# Designing an antibody Fv against SpoIIP

The target is stage II sporulation protein SpoIIP from Clostridium sp. BL-8, possibly a single domain of it.

Target sequence: MSDDSKSDKRKILLVLAENSPFYKENKKFAEDLSQNINNSNEIKSEILSYHRGQLCFNQDLSKNSLLIEIGNEMSNDSDIETCVNLLVSALKNTQKQ

Starting Fv: VH: QVQLVQSGAEVKKPGASVKVSCKASGYKLSVYTLSWVRQAPGQGIEWMGWIVSILGGKNYAQKVQGRVTMTTDRSTSTAYMDLRSLRSDDTAVYYCARSFIAMNIGGHFYSSLDVWGQGTTVTVSS VL: DVVMTQSPLSLPVTLGQPASISCRSSQSLNPGLLLLFLNWFQQRPGQSPRRLIYKASNRSSGVPDRFSGSGSGTDFTLKISRVEAEDVGFYYCMQYLQSPRTFGGGTKVEIK

Computed backbone of the complex, before any changes:
């Protein structure tokens, strides 16, 4: 249980743009994906929503505005590999829905 | 210590090819994005493309599309950039650089370029 | 393509004094997201670039605290609070929010 103090080493960020016309669908997908990620208890996911700006995200991002960031400056190779493998599995499970 | 070590300088004739290597040490090449950029003499930095082997992804800049191939060899922790049909305006220092994986659902990858190789000078002259 | 415009192109600075470099995006980008995809790089004479700042304001490991980044919307700034001799070289901003990734044209910092 001491690994809670090191949860940021194995962290996946799920980033949403609130100005997307698909925000509701993207948020639902992000929540389902986060749930499937967190089921393992090996890695942590965090959903970040960015508020409406005066500018629209580019066309690619507005349709697929779920950005996934894997790892950070505190992550080692094993942390990143674990995150990638669990993300791929969670994506497959979430997309079957 | 995380390092990217590139192959040595190359002098080529127009129409030839060059293959630059980039050996990763201190980290596992396959679980990061590896990018290639270049810098012509006295010029700024120009993007060439990226590869991320654990996810099977790669993308090339339109300017070099059709002339470039980027590969990795996981067993030697080495990435390669092969640029064909060289022209004099391909004269540049070529860099590899790594990034943490960042992507959107559609498969677009983002590159922060946190660690850089030392550069490989490629000179194309008649 | 998104054009990143840096100013000034050349910045002569007295040793020990502050320096400030500006980077502006040509296109409408989501201001709340560009700060996640805006980096600054330093290239000392004869060396490869190194990343100084990522996500607009976070210093990379080993970068002295005299370097700071800030900005929002389309306008971003790199500051050096007290220029040292080792800070001579070129500085580049880069956006990687939109494909293709683009660098600013560079700012040459030199001691006058």
């Amino acid at each position: 249980m001491s690994d809670d103090s090191k949860s940021d080493k194995r962290k996946i960020l799920l980033v949403l743009a609130e100005n997307s016309p698909f925000y509701k669908e993207n948020k639902k997908f992000a929540e389902d994906l986060s749930q499937n990620i967190n089921n393992s208890n090996e890695i942590k996911s965090e959903i970040l929503s960015y508020h409406r700006g005066q500018l629209c995200f580019n066309q690619d991002l507005s349709k697929n505005s779920l950005l996934i960031e894997i790892g950070n400056e505190m992550s080692n190779d094993s942390d990143i590999e674990t995150c990638v493998n669990l993300l791929v599995s969670a994506l497959k499970n979430t997309q079957k829905q | 210590q995380v390092q990217l070590v590139q192959s040595g300088a190359e002098v080529k004739k127009p129409g030839a090819s060059v293959k630059v290597s980039c050996k990763a040490s201190g980290y596992k090449l396959s679980v990061y994005t590896l990018s290639w950029v270049r810098q012509a003499p006295g010029q700024g930095i120009e993007w060439m493309g990226w590869i991320v082997s654990i996810l099977g992804g790669k993308n090339y800049a339109q300017k070099v599309q059709g002339r470039v191939t980027m590969t990795t060899d996981r067993s030697t922790s080495t990435a390669y950039m092969d640029l064909r049909s060289l022209r004099s305006d391909d004269t540049a220092v070529y860099y590899c650089a790594r990034s943490f994986i960042a992507m959107n659902i559609g498969g677009h990858f983002y590159s922060s370029l946190d660690v850089w190789g030392q550069g490989t000078t490629v000179t194309v002259s008649s | 393509d998104v054009v990143m415009t840096q100013s000034p192109l050349s910045l002569p600075v007295t040793l020990g004094q502050p320096a400030s470099i500006s980077c502006r995006s040509s296109q409408s980008l989501n201001p709340g997201l560009l700060l996640l995809f805006l980096n600054w790089f330093q290239q000392r004479p004869g060396q490869s670039p190194r990343r100084l700042i990522y996500k607009a304001s976070n210093r990379s490991s080993g970068v002295p605290d005299r370097f700071s980044g800030s900005g929002s919307g389309t306008d971003f700034t790199l500051k050096i609070s007290r220029v040292e001799a080792e800070d001579v070289g070129f500085y580049y901003c880069m956006q990687y929010l939109q494909s293709p990734r683009t660098f600013g044209g560079g700012t040459k910092v030199e001691i006058k």

Numbering is sequential along each chain, not by an antibody scheme. Antibody residues are marked VH or VL, and unmarked residues belong to the target.

The site centers on the target strand containing L67, I68, E69 and I70. In the starting model, CDR-H3 runs alongside it, making backbone hydrogen bonds. CDR-H1 and CDR-H2 meet a helical surface bearing D77, I80, E81 and V84, while CDR-L1 lies against Y50, F57 and L67.

The structures here are computed, and every outcome reflects a prediction rather than a measured affinity. Each design is built on the incumbent, the best design so far, and compared with it.

## CDR-H2 and CDR-L1

Problem 1. What does VH L55F with VL G32S do?

Solution. Predicted binding is essentially unchanged, and the starting Fv remains the incumbent. VH L55 only grazes V84 and V88, whereas phenylalanine rests against V88. VL S32 trades a faint contact with Y50 for packing against R52. Elsewhere VH A102 loses contact with E69, which may offset these gains.

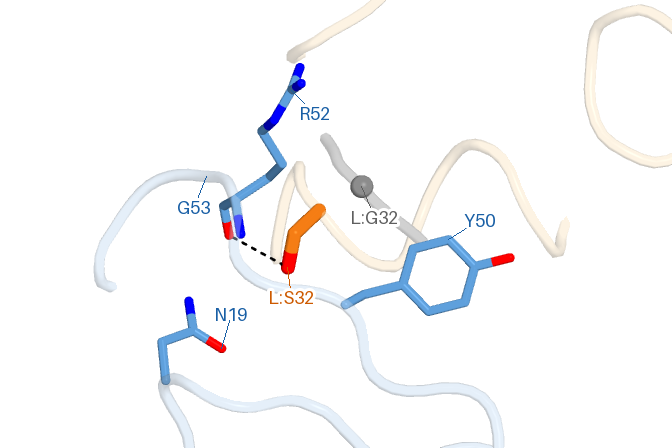
VL G32S near Y50 and R52, with the old side chain gray, the new one orange and target residues blue. Only one of the repeated predictions is pictured each time, with dashes for its possible hydrogen bonds; a bond that most other predictions lack is treated as absent in the text.

Problem 2. How does VL S28T fare?

Solution. It ranks about level and is not kept. The CDR-L1 serine just brushes C56, and threonine finds no steady partner, so its extra methyl group appears to add little.

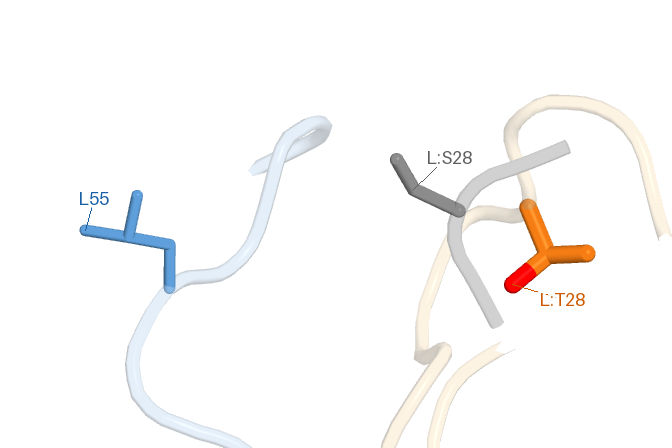
VL S28T with target residue L55.

Problem 3. What follows from VL N30D/P31F/L35Y?

Solution. Predicted binding is improved, and this design becomes the incumbent. VL P31 hardly reaches Q54, but phenylalanine lies against V15, R52 and L67, with a backbone hydrogen bond to R52. VL L35 has no steady contact, whereas tyrosine packs against V15, Y50, L67 and E69 and hydrogen-bonds to E69.

VL D30 gives up the asparagine's packing with F57, and VL L33 and VL L36 loosen from Y50. Aromatic cover for the hydrophobic V15 and L67 plausibly outweighs these losses, though no mutation is tested alone.

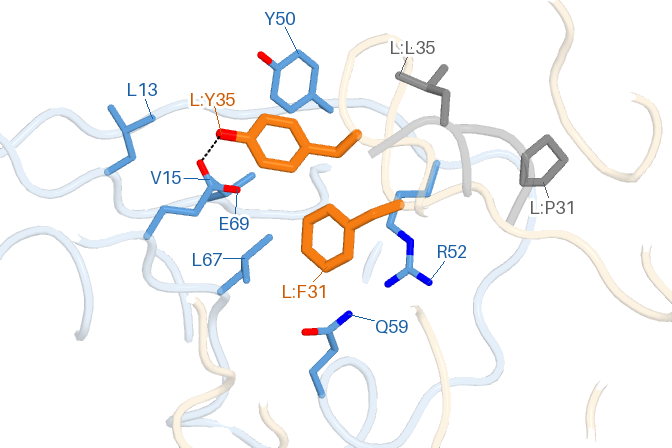
VL P31F/L35Y near V15, Y50, R52, L67 and E69, with the old binder laid onto the new pose.

## The helix and the central strand

Problem 4. What is the effect of VH K28R in CDR-H1?

Solution. Predicted binding holds about steady, so lysine stays. Both residues contact D77, make a backbone hydrogen bond to it and form a salt bridge with E81, although arginine packs less against E81. Either positive side chain seems to suit this acidic patch.

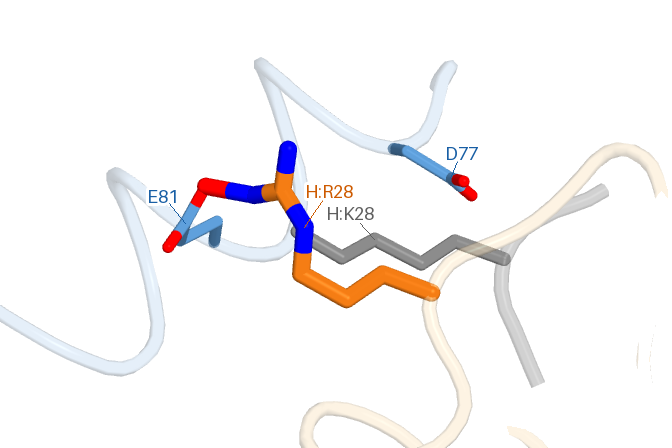
VH K28R beside D77 and E81.

Problem 5. Where does VL F37I/Y54M rank?

Solution. It ranks far lower and is dropped. VL F37 lightly touches L67, a contact isoleucine lacks, while VL framework position 54 skims E73 before and after. Packing also disappears between VH F100 and I80, VL F31 and R52, and VL S28 and Q54, although VH M103 gains some with I68. The small direct changes explain little, so the original rings may support neighboring loops.

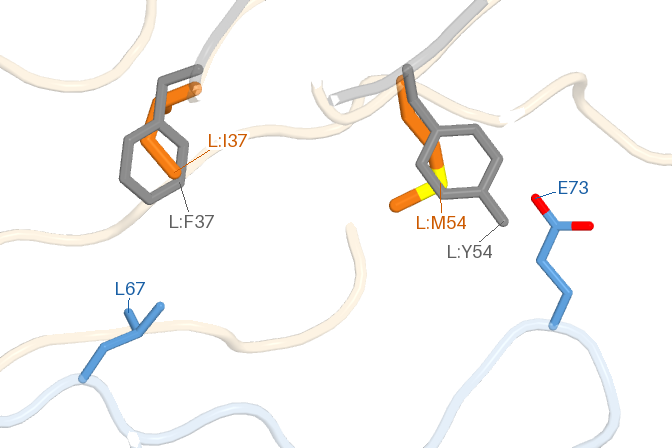
VL F37I/Y54M with L67 and E73.

Problem 6. What happens with VH Y32E/M103Y and VL Y35Q?

Solution. Predicted binding is sharply reduced, and the incumbent stands. In the incumbent, VH Y32 lies against I80, VH M103 pairs with the backbone of I68, and VL Y35 covers V15 and L67. The mutant cannot be placed reliably, so its contacts are unknown. Lost aromatic packing and a new negative charge near the acidic helix are both possible causes.

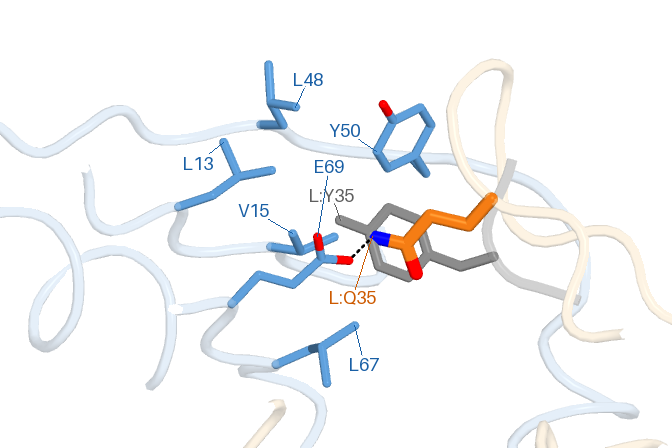
VL Y35Q near V15, Y50, L67 and E69.

Problem 7. How does VH N104Q/I105Y with VL Y35A compare?

Solution. The set is expected to hurt badly and is discarded. Beforehand, VH N104 skims L66 and L67, while VH I105 packs against F29 and L66 and bonds to the L66 backbone. No dependable model emerges afterward. Tyrosine may crowd the isoleucine's place, and alanine cannot supply the ring or hydroxyl of VL Y35.

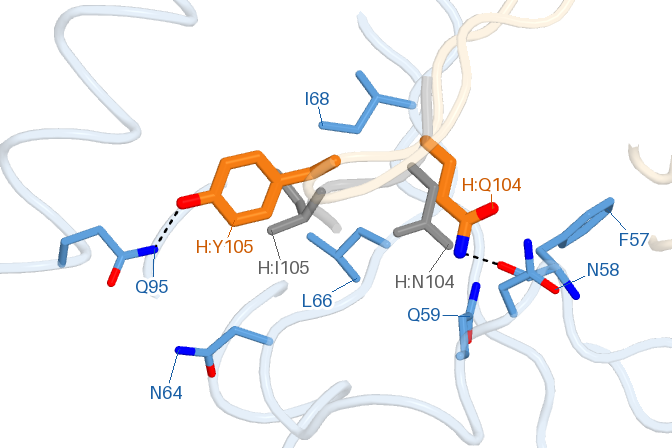
VH N104Q/I105Y near N64, L66 and I68.

Problem 8. What comes of VH I101H with VL Y35D/F37L?

Solution. This design ranks far below the incumbent, which stays. Its position on the target is uncertain. Histidine replaces an isoleucine that packs and backbone-pairs with I70, and leucine replaces a ring grazing L67. Aspartate puts a negative charge where VL Y35 hydrogen-bonds to E69, so repulsion may contribute.

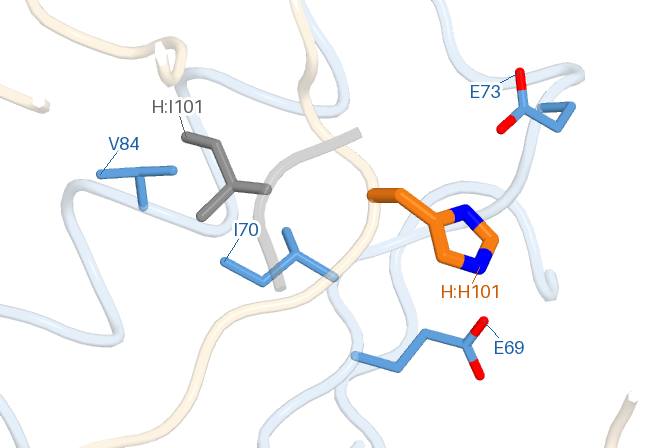
VH I101H with E69, I70, E73 and V84.

Problem 9. What does VH N104S do alone?

Solution. Predicted binding is reduced, so asparagine is retained. It brushes L66 and L67, whereas serine reaches only L66, and packing against R52 passes from VL F31 to VL L33. Serine may be too short here, but these slight contacts do not clearly explain the result.

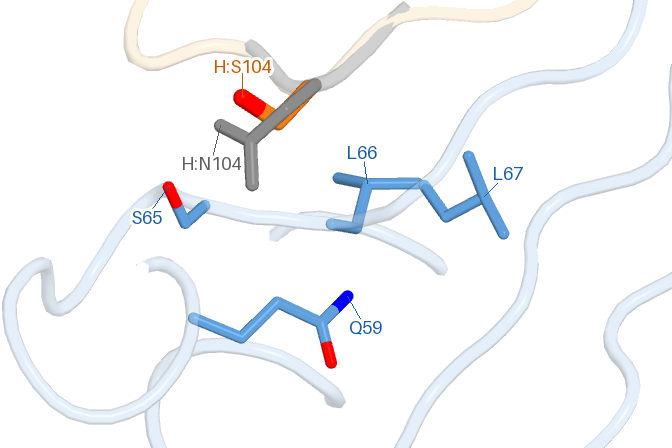
VH N104S near S65, L66 and L67.

Problem 10. How does VH N104L/Y110N with VL F37K fare?

Solution. It is predicted to destabilize the complex greatly and is set aside. Light contacts give way to VH L104 packing against L66 and L67 and a salt bridge from VL K37 to E69. However, VH N110 loses the tyrosine's contact with L67, the antibody shifts, VH Y32 leaves I80, and VL Y35 leaves V15. Attractive new contacts apparently fail to repay the disturbed aromatic packing.

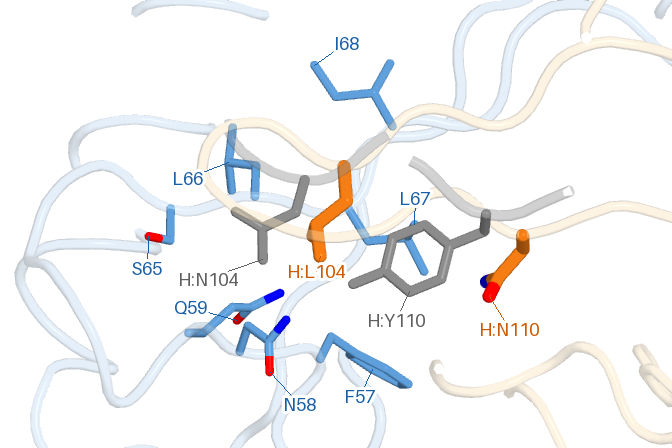
VH N104L/Y110N near S65, L66, L67 and I68.

## The R52 loop and the strand surface

Problem 11. What is the effect of VL L33G/A56G?

Solution. The pair is predicted to stabilize the complex and is carried forward. VL L33 only grazes Y50, while glycine makes a main-chain hydrogen bond with the R52 backbone. VL position 56 has no steady target contact either way.

VH F100 gains G71, VH H108 meets D60, and VH N104 bonds to the D60 backbone. The salt bridge from VL R51 to E73 is lost, as is some CDR-L1 packing with R52 and Q54. Glycine's flexibility may let CDR-L1 settle better, but either mutation could contribute.

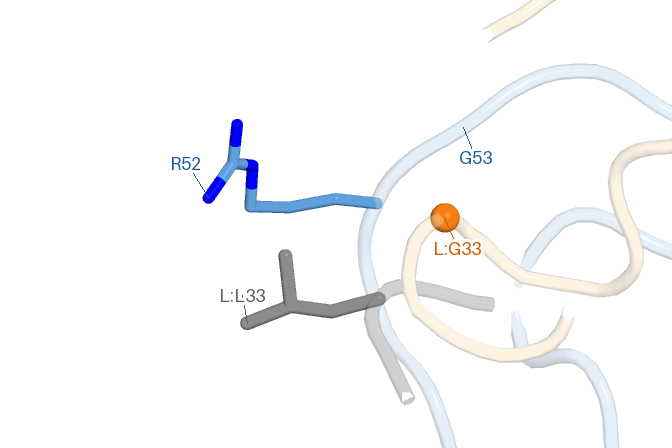
VL L33G beside R52 and G53.

Problem 12. Where does VH M103F with VL Y35F rank?

Solution. It ranks lower and is not adopted. VH F103 keeps the backbone bond to I68 and adds packing with I68 and L87. VL F35 still covers V15 and L67 but loses Y50 and E69, including the hydrogen bond. CDR-H3 also loses its G71 and D60 contacts, despite gains elsewhere. The tyrosine hydroxyl probably matters, although the VH mutation may share the cost.

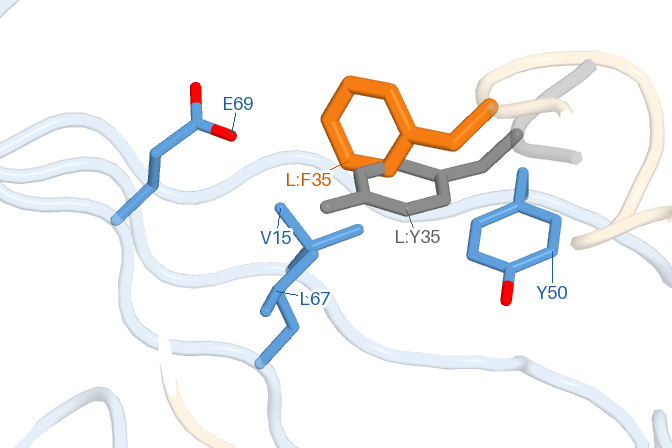
VL Y35F with V15, Y50, L67 and E69.

Problem 13. What follows from VL F31W/L97Q?

Solution. These mutations are expected to hurt, so neither is kept. VL F31 nestles among V15, L16, A17, C56, S65 and L67, while tryptophan retains only V15, L16 and L67. In CDR-L3, VL L97 contacts C56, N58 and L61, but glutamine merely skims N58. The larger ring may fit less well, and the polar amide may be a poor substitute for leucine.

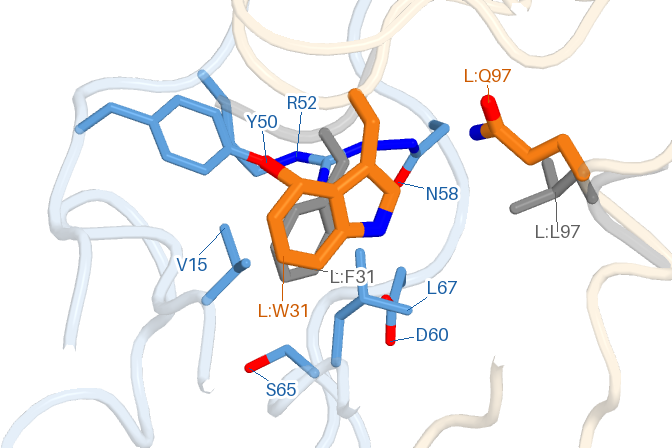
VL F31W/L97Q near V15, N58, S65 and L67.

Problem 14. What happens with VH Y32W/I101V and VL Y35N?

Solution. Predicted binding falls steeply, leaving the incumbent in place. The mutations enlarge the ring against I80, shorten the side chain against I70 and remove the tyrosine spanning V15 and E69. With no trustworthy model of the new complex, their effects cannot be separated.

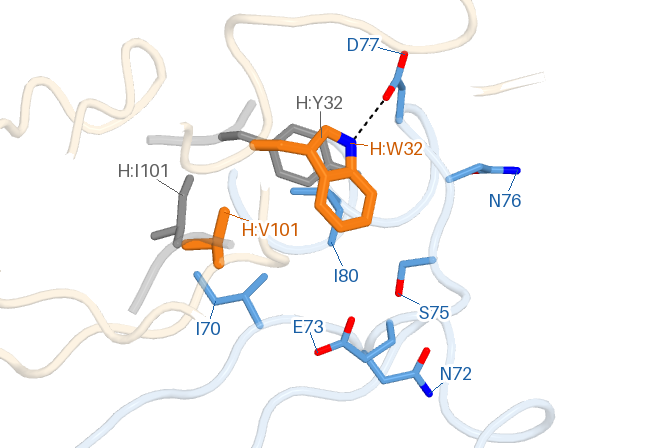
VH Y32W/I101V near I70, D77 and I80.

## Around E73 and the acidic helix

Problem 15. What does VH D114G in CDR-H3 do?

Solution. It is expected to help, and the design becomes the incumbent. Neither residue contacts the target steadily, and hydrogen bonds from VH N104 to D60 and VL G32 to R52 disappear, so direct contacts do not explain the gain. The aspartate does lie near E73 in the starting model, which suggests relief of charge repulsion. Added loop flexibility is another possibility.

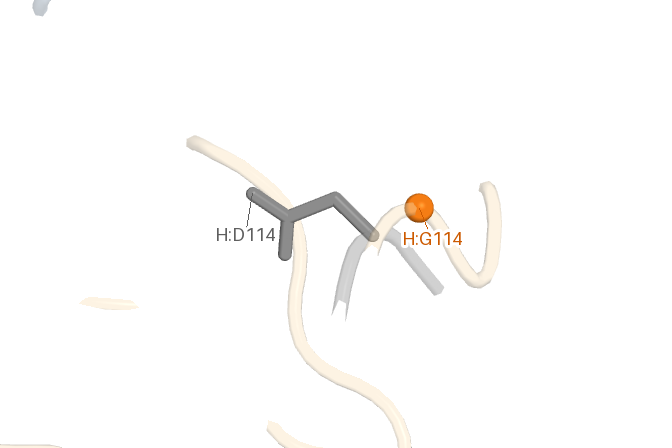
VH D114G, with no target residue close enough to draw.

Problem 16. How does VH K28T compare?

Solution. Predicted binding is about the same, and lysine remains. Threonine preserves both the packing and the backbone hydrogen bond with D77. Elsewhere VH N104 gains a bond to the N64 backbone, while VH I105 loses its bond with L66. Since arginine and threonine each match lysine, positive charge seems dispensable here.

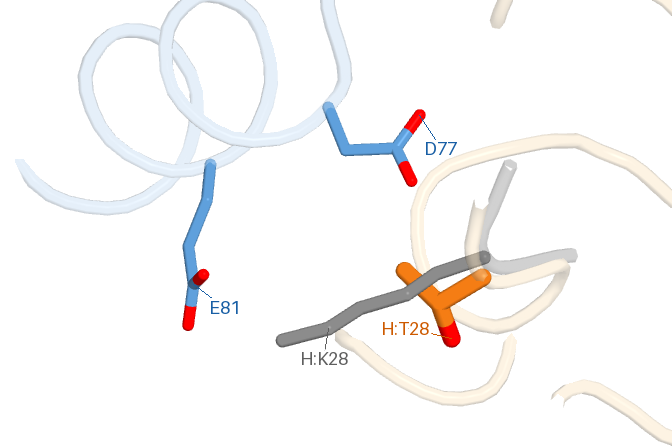
VH K28T beside D77 and E81.

Problem 17. What comes of VH F100D with VL G33A?

Solution. The design ranks much lower and is rejected. VH F100 normally lies across G71, N72, E73 and I80, and VL G33 pairs with the R52 backbone. The mutant has no reliable placement. Aspartate removes the ring and may repel E73, while alanine may restrict the shape of CDR-L1.

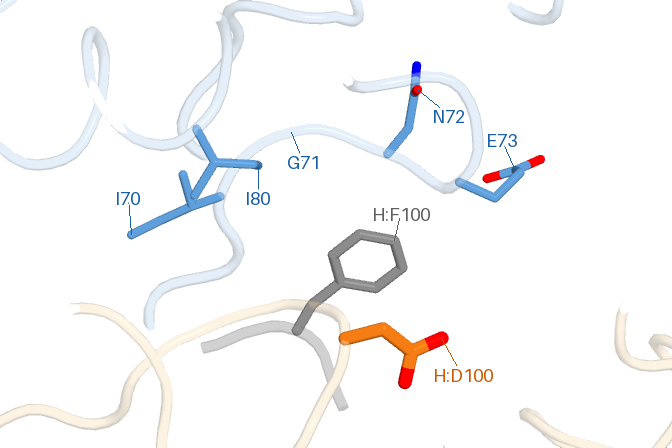
VH F100D near G71, N72, E73 and I80.

Problem 18. What is the effect of VH F100W/I101P?

Solution. Predicted binding is greatly reduced, and the incumbent is retained. The new complex is too uncertain to assign contacts. Proline lacks a backbone amide hydrogen and may disrupt the pairing of VH I101 with I70. Tryptophan may also be too bulky for the phenylalanine's place between E73 and I80.

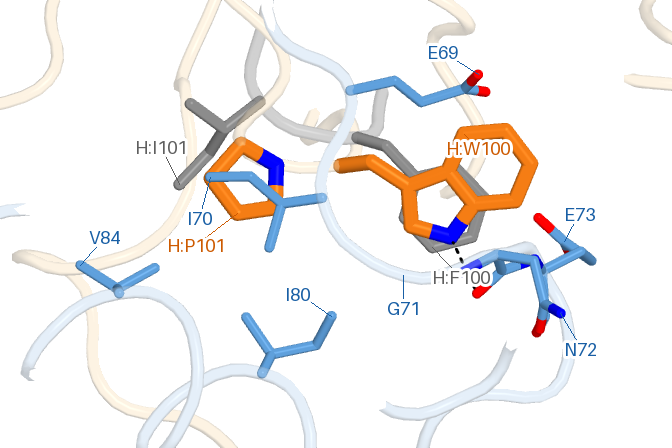
VH F100W/I101P near I70, G71, E73 and I80.

## The whole interface

The best design comes from Problem 15 and carries VH D114G with VL N30D/P31F/L33G/L35Y/A56G. It ranks far above the starting Fv, and its interface is predicted with confidence.

Final Fv: VH: QVQLVQSGAEVKKPGASVKVSCKASGYKLSVYTLSWVRQAPGQGIEWMGWIVSILGGKNYAQKVQGRVTMTTDRSTSTAYMDLRSLRSDDTAVYYCARSFIAMNIGGHFYSSLGVWGQGTTVTVSS VL: DVVMTQSPLSLPVTLGQPASISCRSSQSLDFGGLYLFLNWFQQRPGQSPRRLIYKGSNRSSGVPDRFSGSGSGTDFTLKISRVEAEDVGFYYCMQYLQSPRTFGGGTKVEIK

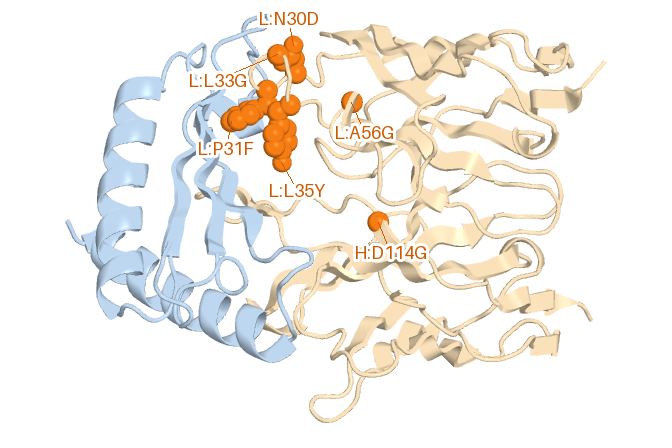
The final complex, with the target pale blue, the binder pale orange and side chains that differ from the start as orange spheres.

The predictions favor a CDR-H3 that pairs with the target backbone, joining VH I101 to I70, VH M103 to I68 and VH I105 to L66. Hydrophobic side chains flank this pairing: VH F100 and VH Y32 against I80, VH I105 against F29, and VH Y110 against L67. Asparagine is preferred to serine at VH 104, and glycine to aspartate at VH 114. VH 28 accepts lysine, arginine or threonine.

In the light chain, they favor aromatic rings over V15 and L67: phenylalanine at VL 31 and tyrosine at VL 35, which also hydrogen-bonds to E69. VL G33 pairs with the R52 backbone, VL F37 covers L61 and L67, VL K55 forms a salt bridge with E69, and VL L97 meets N58.

They disfavor replacing VL Y35 or VL F37, adding acidic residues near E69, E73 or the acidic helix, putting proline in the paired stretch of CDR-H3, and enlarging well-seated rings to tryptophan. These cautions come from combined mutations, so each is an inference about its position.